# An antibody Fv against an AP2-like integrase domain

The starting design is an antibody Fv modelled against the AP2-like integrase N-terminal domain-containing protein from Sulfobacillus. Its heavy chain rests mainly on a helix and a neighboring strand, while its light chain meets the target's loops.

Target: MSKRPKDPYAVEPRKLDSGRWKGRVVRYDPDTGKRREMTQTFDTKKDAKNWAEKEAAQYREDPQRTPLAKKR

Starting design: VH: QVQLVQSGAEVKKPGASVKVSCKASGYTFTSYRMNWVRQAPGQGLEWMGEIDPEFGVTFYDEKFQGRVTMTRDTSISTAYMELSRLRSDDTAVYYCARLSFGGARGLDYWGQGTTVTVSS VL: DIQMTQSPSFLSASVGDRVTITCRASQSVYNYLAWYQQKPEKAPKRLIYKASTLQSGVPSRFSGSGSGTEFTLTISSLQPEDFATYYCQQHRFFPLTFGQGTKLEIK

This is the structural model for those sequences.
């Protein structure tokens, strides 16, 4: 029953100056607990929101998986 | 039954481009990320990149950045990998492979492979 | 990038032998590790996922163990059909990375 990270969640999309939309998903590093925000840009608010929801659901299934490259 | 069927073998000259297709059946195409892996003759497996077919979002290995483009057409459940500015060391078998839902179980289904030969 | 190092690169063994192949990750991949078998001129086939879970239809002589950075694939009693190349692969981090492979030859 050791530590598990806080659940990931989708954040409401943010409209960019270009008129496009930033999809936003928050997850927590399984080793450190640090909050990480991942983003992707879309033409519509709907796609940005749906992408973030899908990403959050996938991270919730496997909270220790971090598919992004480790930063140097 | 999950099945990934790839386009046929290609022979190309240096400097050309190749586009390999991967048609999926037996599952909801947009629910699973599609990966591309290649294998040069007598060599190991080399991951090239991944596409989320629902949104078209891609991630490429840095060694292919700028030469590879991964796309899909959801209306025909088909993923594509295009490699440009071909050179002889791009000769390989190219595989599409489906990532398990959520990714925790790795690449669960593989296409039959497409041989691309680059020769002068 | 996570480097996956397999050992040995080549292995020659007899039918009935116990064979062990190791795979080391340059940093923790938890249990996001799969083992694949590839026979000549065929696509790879997933044998084991989440480090130790045997894929349905894979003979029970195959087993996987380990977590974090060190993993093993074991064939408890080698059969002639096990002649193949074996790869480990991590999928915790992009880029997804394979070990260099272990070619298993039957004596």
């Amino acid at each position: 029953m050791s530590k598990r990270p806080k659940d990931p969640y989708a954040v409401e999309p943010r409209k960019l100056d270009s008129g496009r939309w930033k999809g936003r998903v928050v997850r927590y590093d399984p080793d450190t607990g640090k909050r990480r925000e991942m983003t992707q840009t879309f033409d519509t608010k709907k796609d940005a929101k749906n992408w973030a929801e899908k990403e959050a659901a996938q991270y919730r299934e496997d909270p220790q998986r971090t598919p992004l490259a480790k930063k140097r | 039954q999950v099945q990934l069927v790839q386009s046929g073998a290609e022979v190309k000259k240096p400097g050309a481009s190749v586009k390999v297709s991967c048609k999926a059946s037996g599952y909801t195409f947009t629910s699973y990320r599609m990966n591309w892996v290649r294998q040069a003759p007598g060599q190991g497996l080399e991951w090239m990149g991944e596409i989320d077919p629902e949104f078209g979002v891609t991630f490429y290995d840095e060694k292919f950045q700028g030469r590879v483009t991964m796309t899909r057409d959801t209306s025909i459940s088909t993923a594509y990998m295009e490699l440009s500015r071909l050179r002889s060391d791009d000769t390989a078998v190219y595989y599409c492979a489906r990532l398990s839902f959520g990714g925790a179980r790795g690449l669960d289904y593989w296409g039959q492979g497409t041989t691309v030969t680059v020769s002068s | 990038d996570i480097q996956m190092t397999q050992s040995p690169s080549f292995l020659s063994a007899s039918v009935g032998d116990r064979v062990t192949i190791t795979c080391r990750a340059s940093q923790s991949v938890y249990n996001y590790l799969a083992w694949y078998q590839q026979k000549p001129e065929k696509a790879p086939k997933r044998l084991i996922y989440k480090a130790s879970t045997l894929q349905s239809g894979v003979p029970s002589r195959f087993s996987g163990s380990g977590s974090g950075t060190e993993f093993t694939l074991t064939i408890s009693s080698l059969q002639p059909e096990d002649f193949a190349t074996y790869y480990c692969q991590q999928h915790r981090f992009f880029p997804l990375t394979f070990g260099q492979g272990t070619k298993l030859e039957i004596k």

Binder residues carry H: or L: for the heavy or light chain, target residues have no prefix, and numbering is sequential along each chain. CDR-H1 and CDR-H2 gather around helical K54, while CDR-H3 and the light chain share the loop from D62 to L68.

All structures and binding effects here are model predictions, and experiments might show something different. Each round tests one swap in the incumbent, the best design so far.

## 1. H:E54I

H:E54 in CDR-H2 forms a salt bridge with K54. What happens with isoleucine here?

Computed binding goes down, and the start remains the incumbent. The variant has no reliable pose, but the likely cost is losing the negative charge that pairs with the lysine.

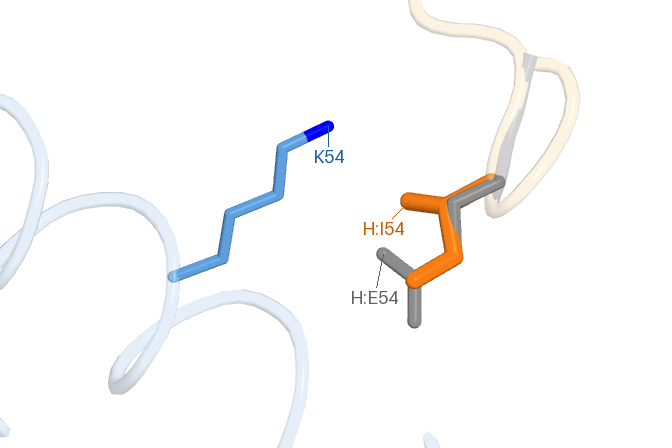
H:E54I near K54, with the old side chain gray, the new one orange and the target blue. Dashes in these pictures mark polar contacts in a single prediction; the discussion ignores those that don't recur across predictions.

## 2. H:R33E

H:R33 in CDR-H1 makes a salt bridge with E55 and a hydrogen bond to Q58. What does reversing its charge do?

The swap is expected to hurt badly and is dropped. Its placement is uncertain, though glutamate would plausibly turn attraction to E55 into repulsion.

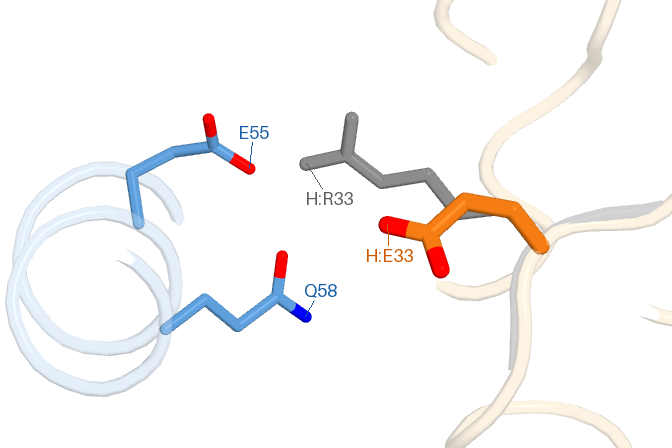
H:R33E laid onto the earlier pose, beside E55 and Q58.

## 3. L:F93H

L:F93 in CDR-L3 rests against T66. How does histidine compare?

It gives a poorer predicted binder, so phenylalanine stays. No dependable pose emerges, but a smaller, more polar ring may cover threonine's methyl group less well.

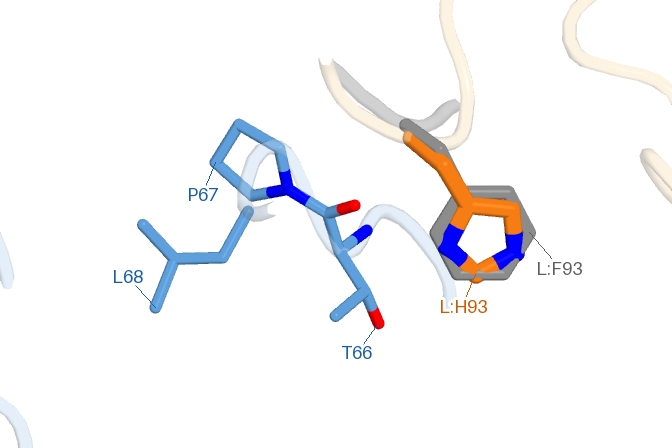
L:F93H laid onto the earlier pose, near T66, P67 and L68.

## 4. L:F93Y

Tyrosine adds a hydroxyl to the L:F93 ring that touches T66. What is its effect?

Computed binding falls, and the incumbent holds. The new contacts cannot be read with confidence. Since histidine and tyrosine both add polarity, this site may prefer a purely nonpolar ring.

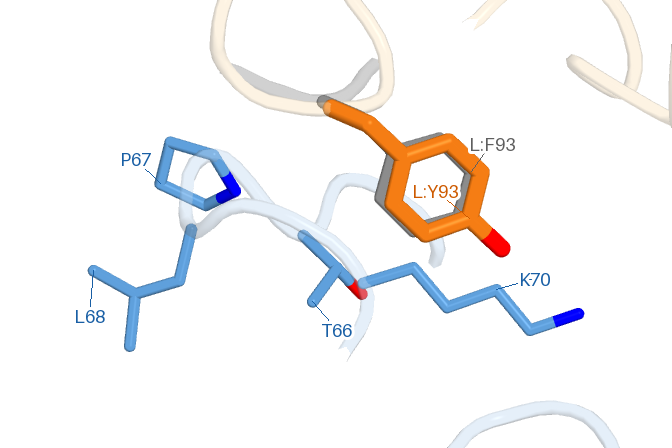
L:F93Y laid onto the earlier pose, near T66, P67, L68 and K70.

## 5. H:R33L

What if neutral leucine replaces H:R33, the partner of E55 and Q58?

This is expected to hurt, so arginine remains. The pose is unresolved, but leucine can form neither polar contact. The loss is milder than with glutamate, consistent with removing an attraction without adding a repulsion.

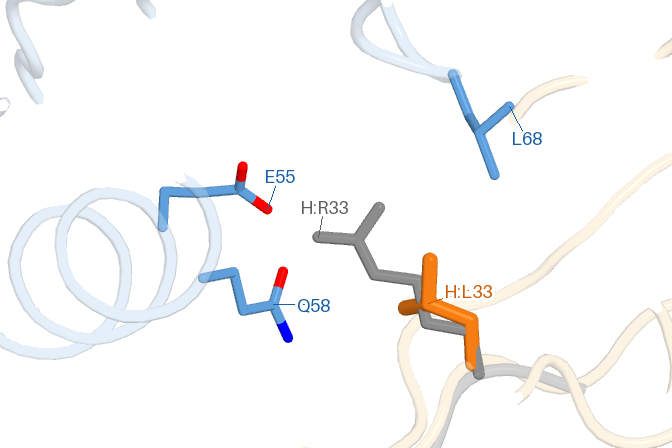
H:R33L with E55, Q58 and L68.

## 6. L:H91N

L:H91 in CDR-L3 hydrogen-bonds to R65 through its backbone. Does a change to asparagine matter?

Computed binding goes up, and L:H91N joins the incumbent. The same backbone bond persists, so the contacts do not explain the gain. Perhaps the smaller side chain lets the loop settle more comfortably.

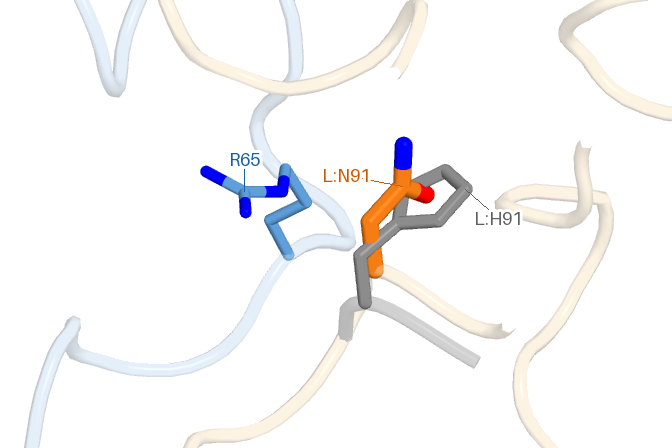
L:H91N beside R65.

## 7. H:F101W

H:F101 in CDR-H3 only grazes Q58. How does tryptophan fare?

The variant is a better predicted binder, and H:F101W is carried forward alongside L:H91N. The indole lies against A57, Q58 and E61. Its broader face probably covers helix surface that phenylalanine cannot reach.

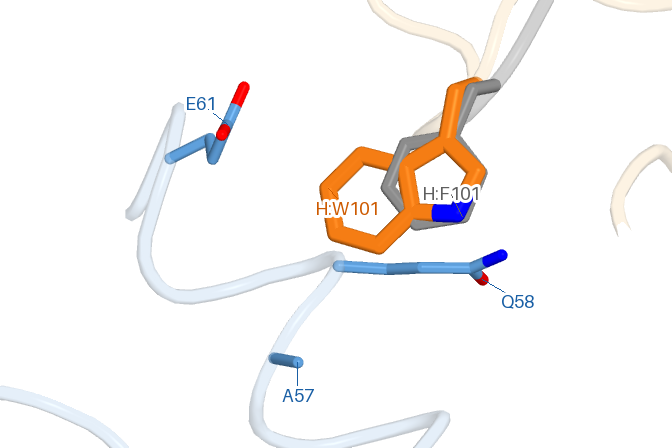
H:F101W with A57, Q58 and E61.

## 8. L:F94E

L:F94 in CDR-L3 sits against P67 and L68. What follows from putting glutamate there?

Computed binding goes down, leaving the incumbent unchanged. Glutamate forms a salt bridge with R65, but that arginine now lies near the positive H:R33 and H:R105 and loses its bond to the H:G102 backbone. The new pairing apparently cannot repay these changes and the lost hydrophobic contact.

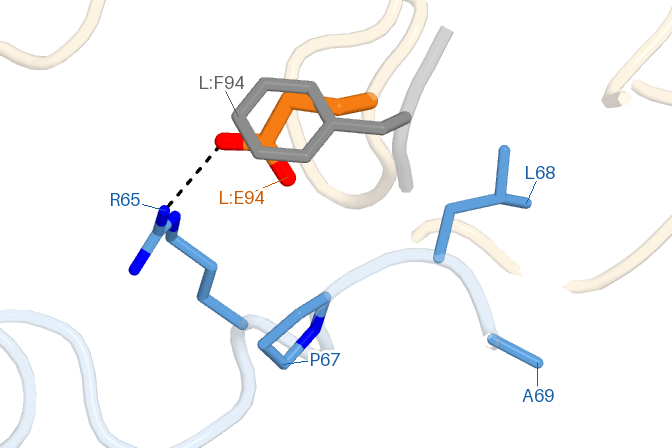
L:F94E with R65, P67, L68 and A69.

## 9. H:G103K

In the incumbent, H:G103 in CDR-H3 just brushes R65. What does lysine do here?

It makes a much poorer predicted binder and is discarded. Lysine finds no lasting partner, while H:W101 leaves A57 and E61 and meets R65. A long, charged side chain likely disturbs a loop shape that glycine allows.

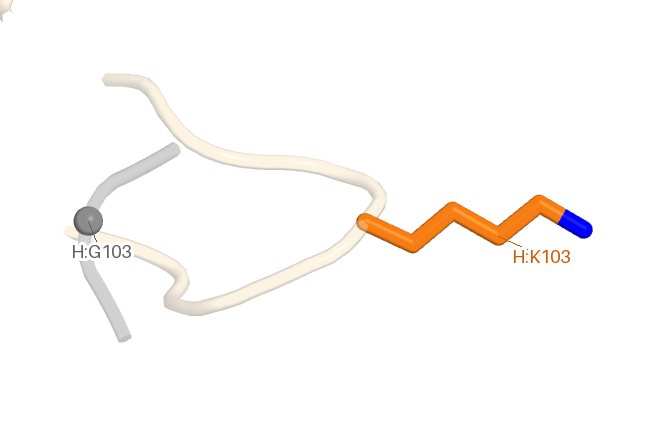
H:G103K, with the old binder laid onto the new pose.

## 10. H:F55N

H:F55 in CDR-H2 nestles among F42, D47, N50, W51 and K54. How does asparagine compare?

Computed binding drops sharply, so phenylalanine stays. There is no trustworthy pose, but a small polar amide presumably cannot fill the partly aromatic space between strand and helix.

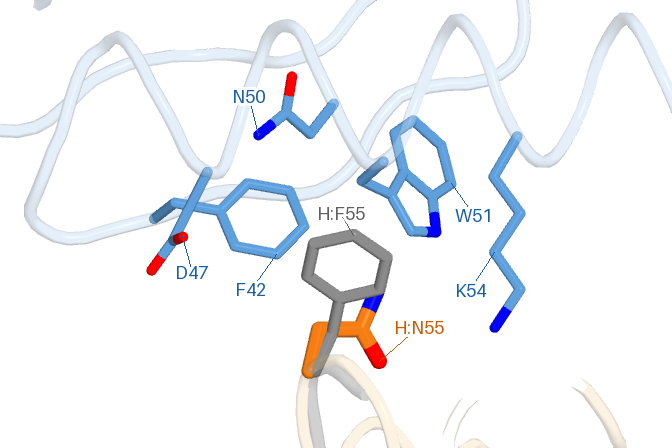
H:F55N laid onto the earlier pose, among F42, D47, N50, W51 and K54.

## 11. H:E54N

H:E54 pairs with K54. What if it becomes asparagine, polar but uncharged?

The swap is expected to hurt greatly and is set aside. Asparagine keeps no stable contact with the target, suggesting that polarity cannot replace glutamate's charge and reach.

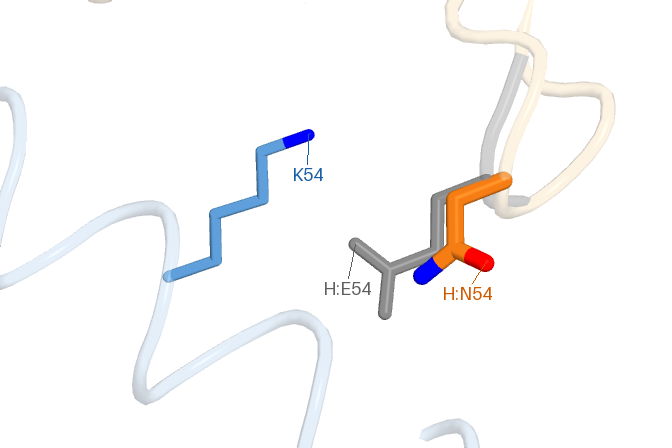
H:E54N near K54.

## 12. L:R92F

L:R92 in CDR-L3 forms a salt bridge with D31 and a hydrogen bond to the Q64 backbone. What does phenylalanine bring?

The result is a far poorer predicted binder, and arginine is retained. The ring leans on Q64 and R65, but both polar links disappear, as does the bond from the L:N91 backbone to R65. Surface contact seems a poor substitute for an arginine that ties target loops together.

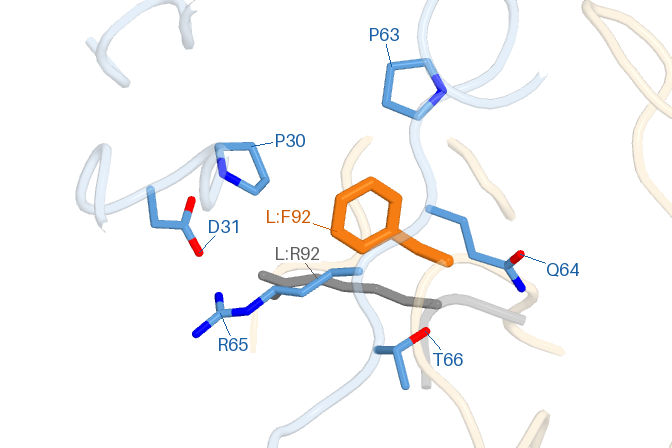
L:R92F with D31, Q64, R65 and their neighbors.

## 13. L:Y32H

L:Y32 in CDR-L1 lies across D62, Q64 and R65. What changes with histidine?

Computed binding goes down steeply, and the incumbent stands. Histidine hydrogen-bonds to D62 and still touches Q64, but no longer reaches R65. The L:K50 salt bridge to D62 and the L:N91 bond to R65 also vanish. Tyrosine's larger ring probably supports this whole network.

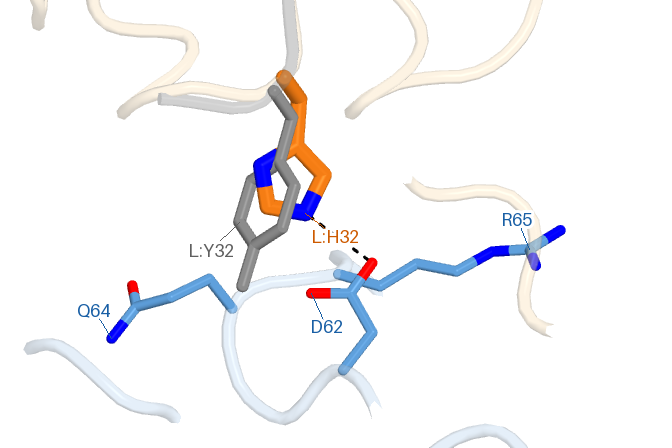
L:Y32H with D62, Q64 and R65.

## 14. H:E54Y

How does tyrosine fare in place of H:E54, the salt-bridge partner of K54?

It is expected to hurt severely and is not kept. The ring has no persistent target contact, and K54 also loses touch with H:T30 and H:F55. Glutamate may therefore help position the lysine for its other partners.

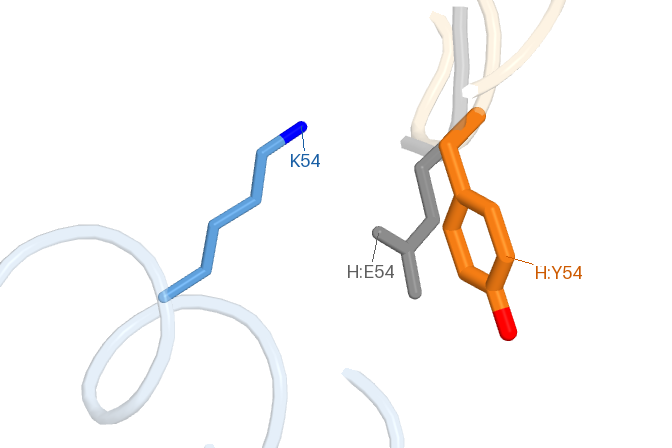
H:E54Y near K54.

## 15. H:D52S

H:D52 in CDR-H2 forms a salt bridge with K54 but also lies near the negative E55. What is the net effect of serine?

Predicted binding is much poorer, so aspartate stays. Serine makes no consistent target contact, and H:F55 slips off D47. The attraction to K54 appears to outweigh any repulsion from E55.

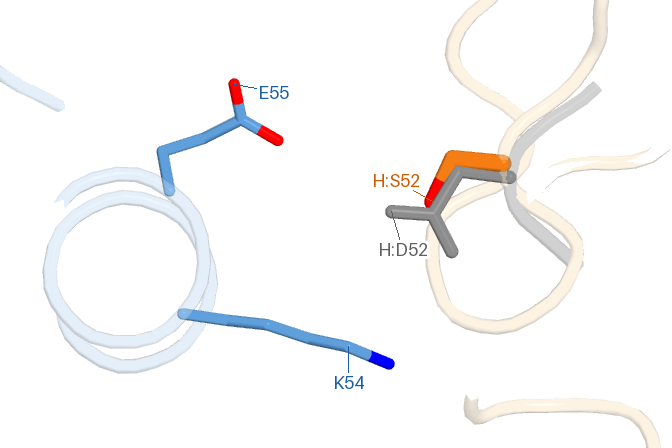
H:D52S with K54 and E55.

## 16. H:A104G

H:A104 in CDR-H3 touches D62. What happens when a swap to glycine removes its methyl group?

The change is expected to help, and H:A104G enters the incumbent. Its backbone now hydrogen-bonds to D62, and H:W101 reaches K54. Q58 trades its bond with H:R33 for one with the H:G102 backbone. Glycine's flexibility probably lets the loop fit more closely, despite H:R33 now lying near the like-charged R65.

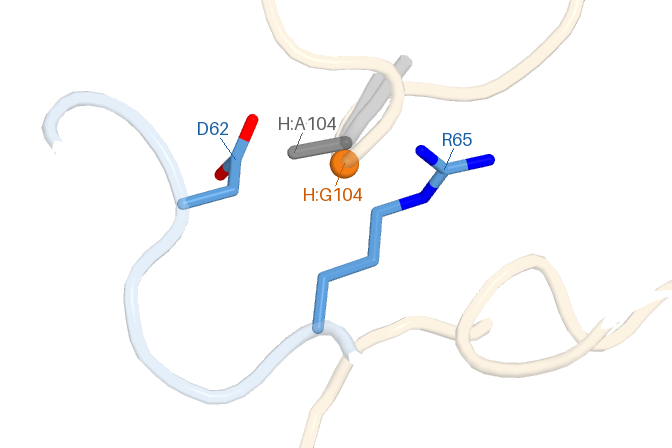
H:A104G with D62 and R65.

## 17. H:E54L

H:E54 still pairs with K54 in the new incumbent. How does leucine compare?

Computed binding falls a long way, and glutamate remains. The variant cannot be placed reliably, but like isoleucine, asparagine and tyrosine, leucine lacks the charge that K54 seems to require.

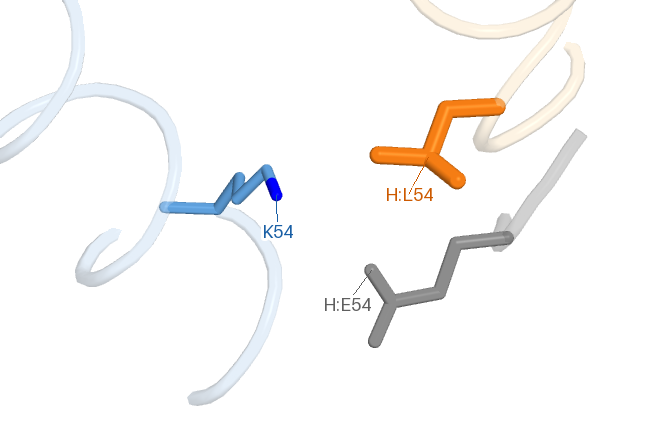
H:E54L near K54.

## The resulting design and what the target wants

The best design combines L:H91N, H:F101W and H:A104G. It is a far better predicted binder than the start, with a confidently modelled interface.

Final design: VH: QVQLVQSGAEVKKPGASVKVSCKASGYTFTSYRMNWVRQAPGQGLEWMGEIDPEFGVTFYDEKFQGRVTMTRDTSISTAYMELSRLRSDDTAVYYCARLSWGGGRGLDYWGQGTTVTVSS VL: DIQMTQSPSFLSASVGDRVTITCRASQSVYNYLAWYQQKPEKAPKRLIYKASTLQSGVPSRFSGSGSGTEFTLTISSLQPEDFATYYCQQNRFFPLTFGQGTKLEIK

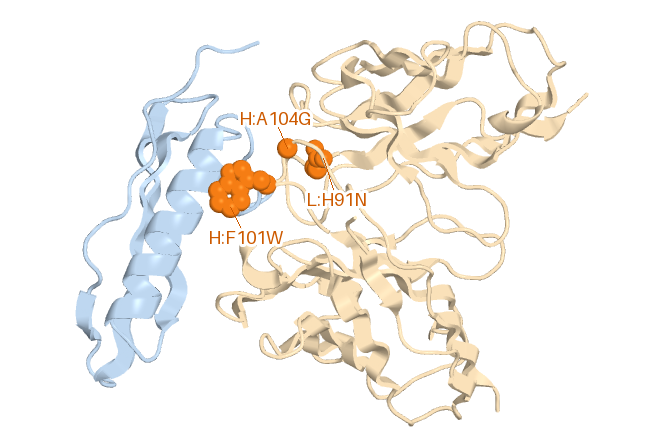
The final complex, with the target pale blue, the binder pale orange and side chains that differ from the start as orange spheres.

Along the helix, the predictions favor complementary charges: acidic H:D52 and H:E54 around K54, and basic H:R33 opposite E55. They also favor large aromatic side chains, with H:F55 between strand and helix and H:W101 along the helical surface.

At the target's loops, they favor L:R92 for D31, L:Y32 across D62, Q64 and R65, and nonpolar rings at L:F93 and L:F94 for T66 through L68. Small residues suit the nearby positions, with glycines at H:G103 and H:G104 and asparagine at L:N91.

The predictions argue against neutralizing or reversing the paired charges, making the contact rings smaller or more polar, and crowding the glycine stretch of CDR-H3. A new salt bridge or hydrogen bond can still lower computed binding when it costs the contacts around it.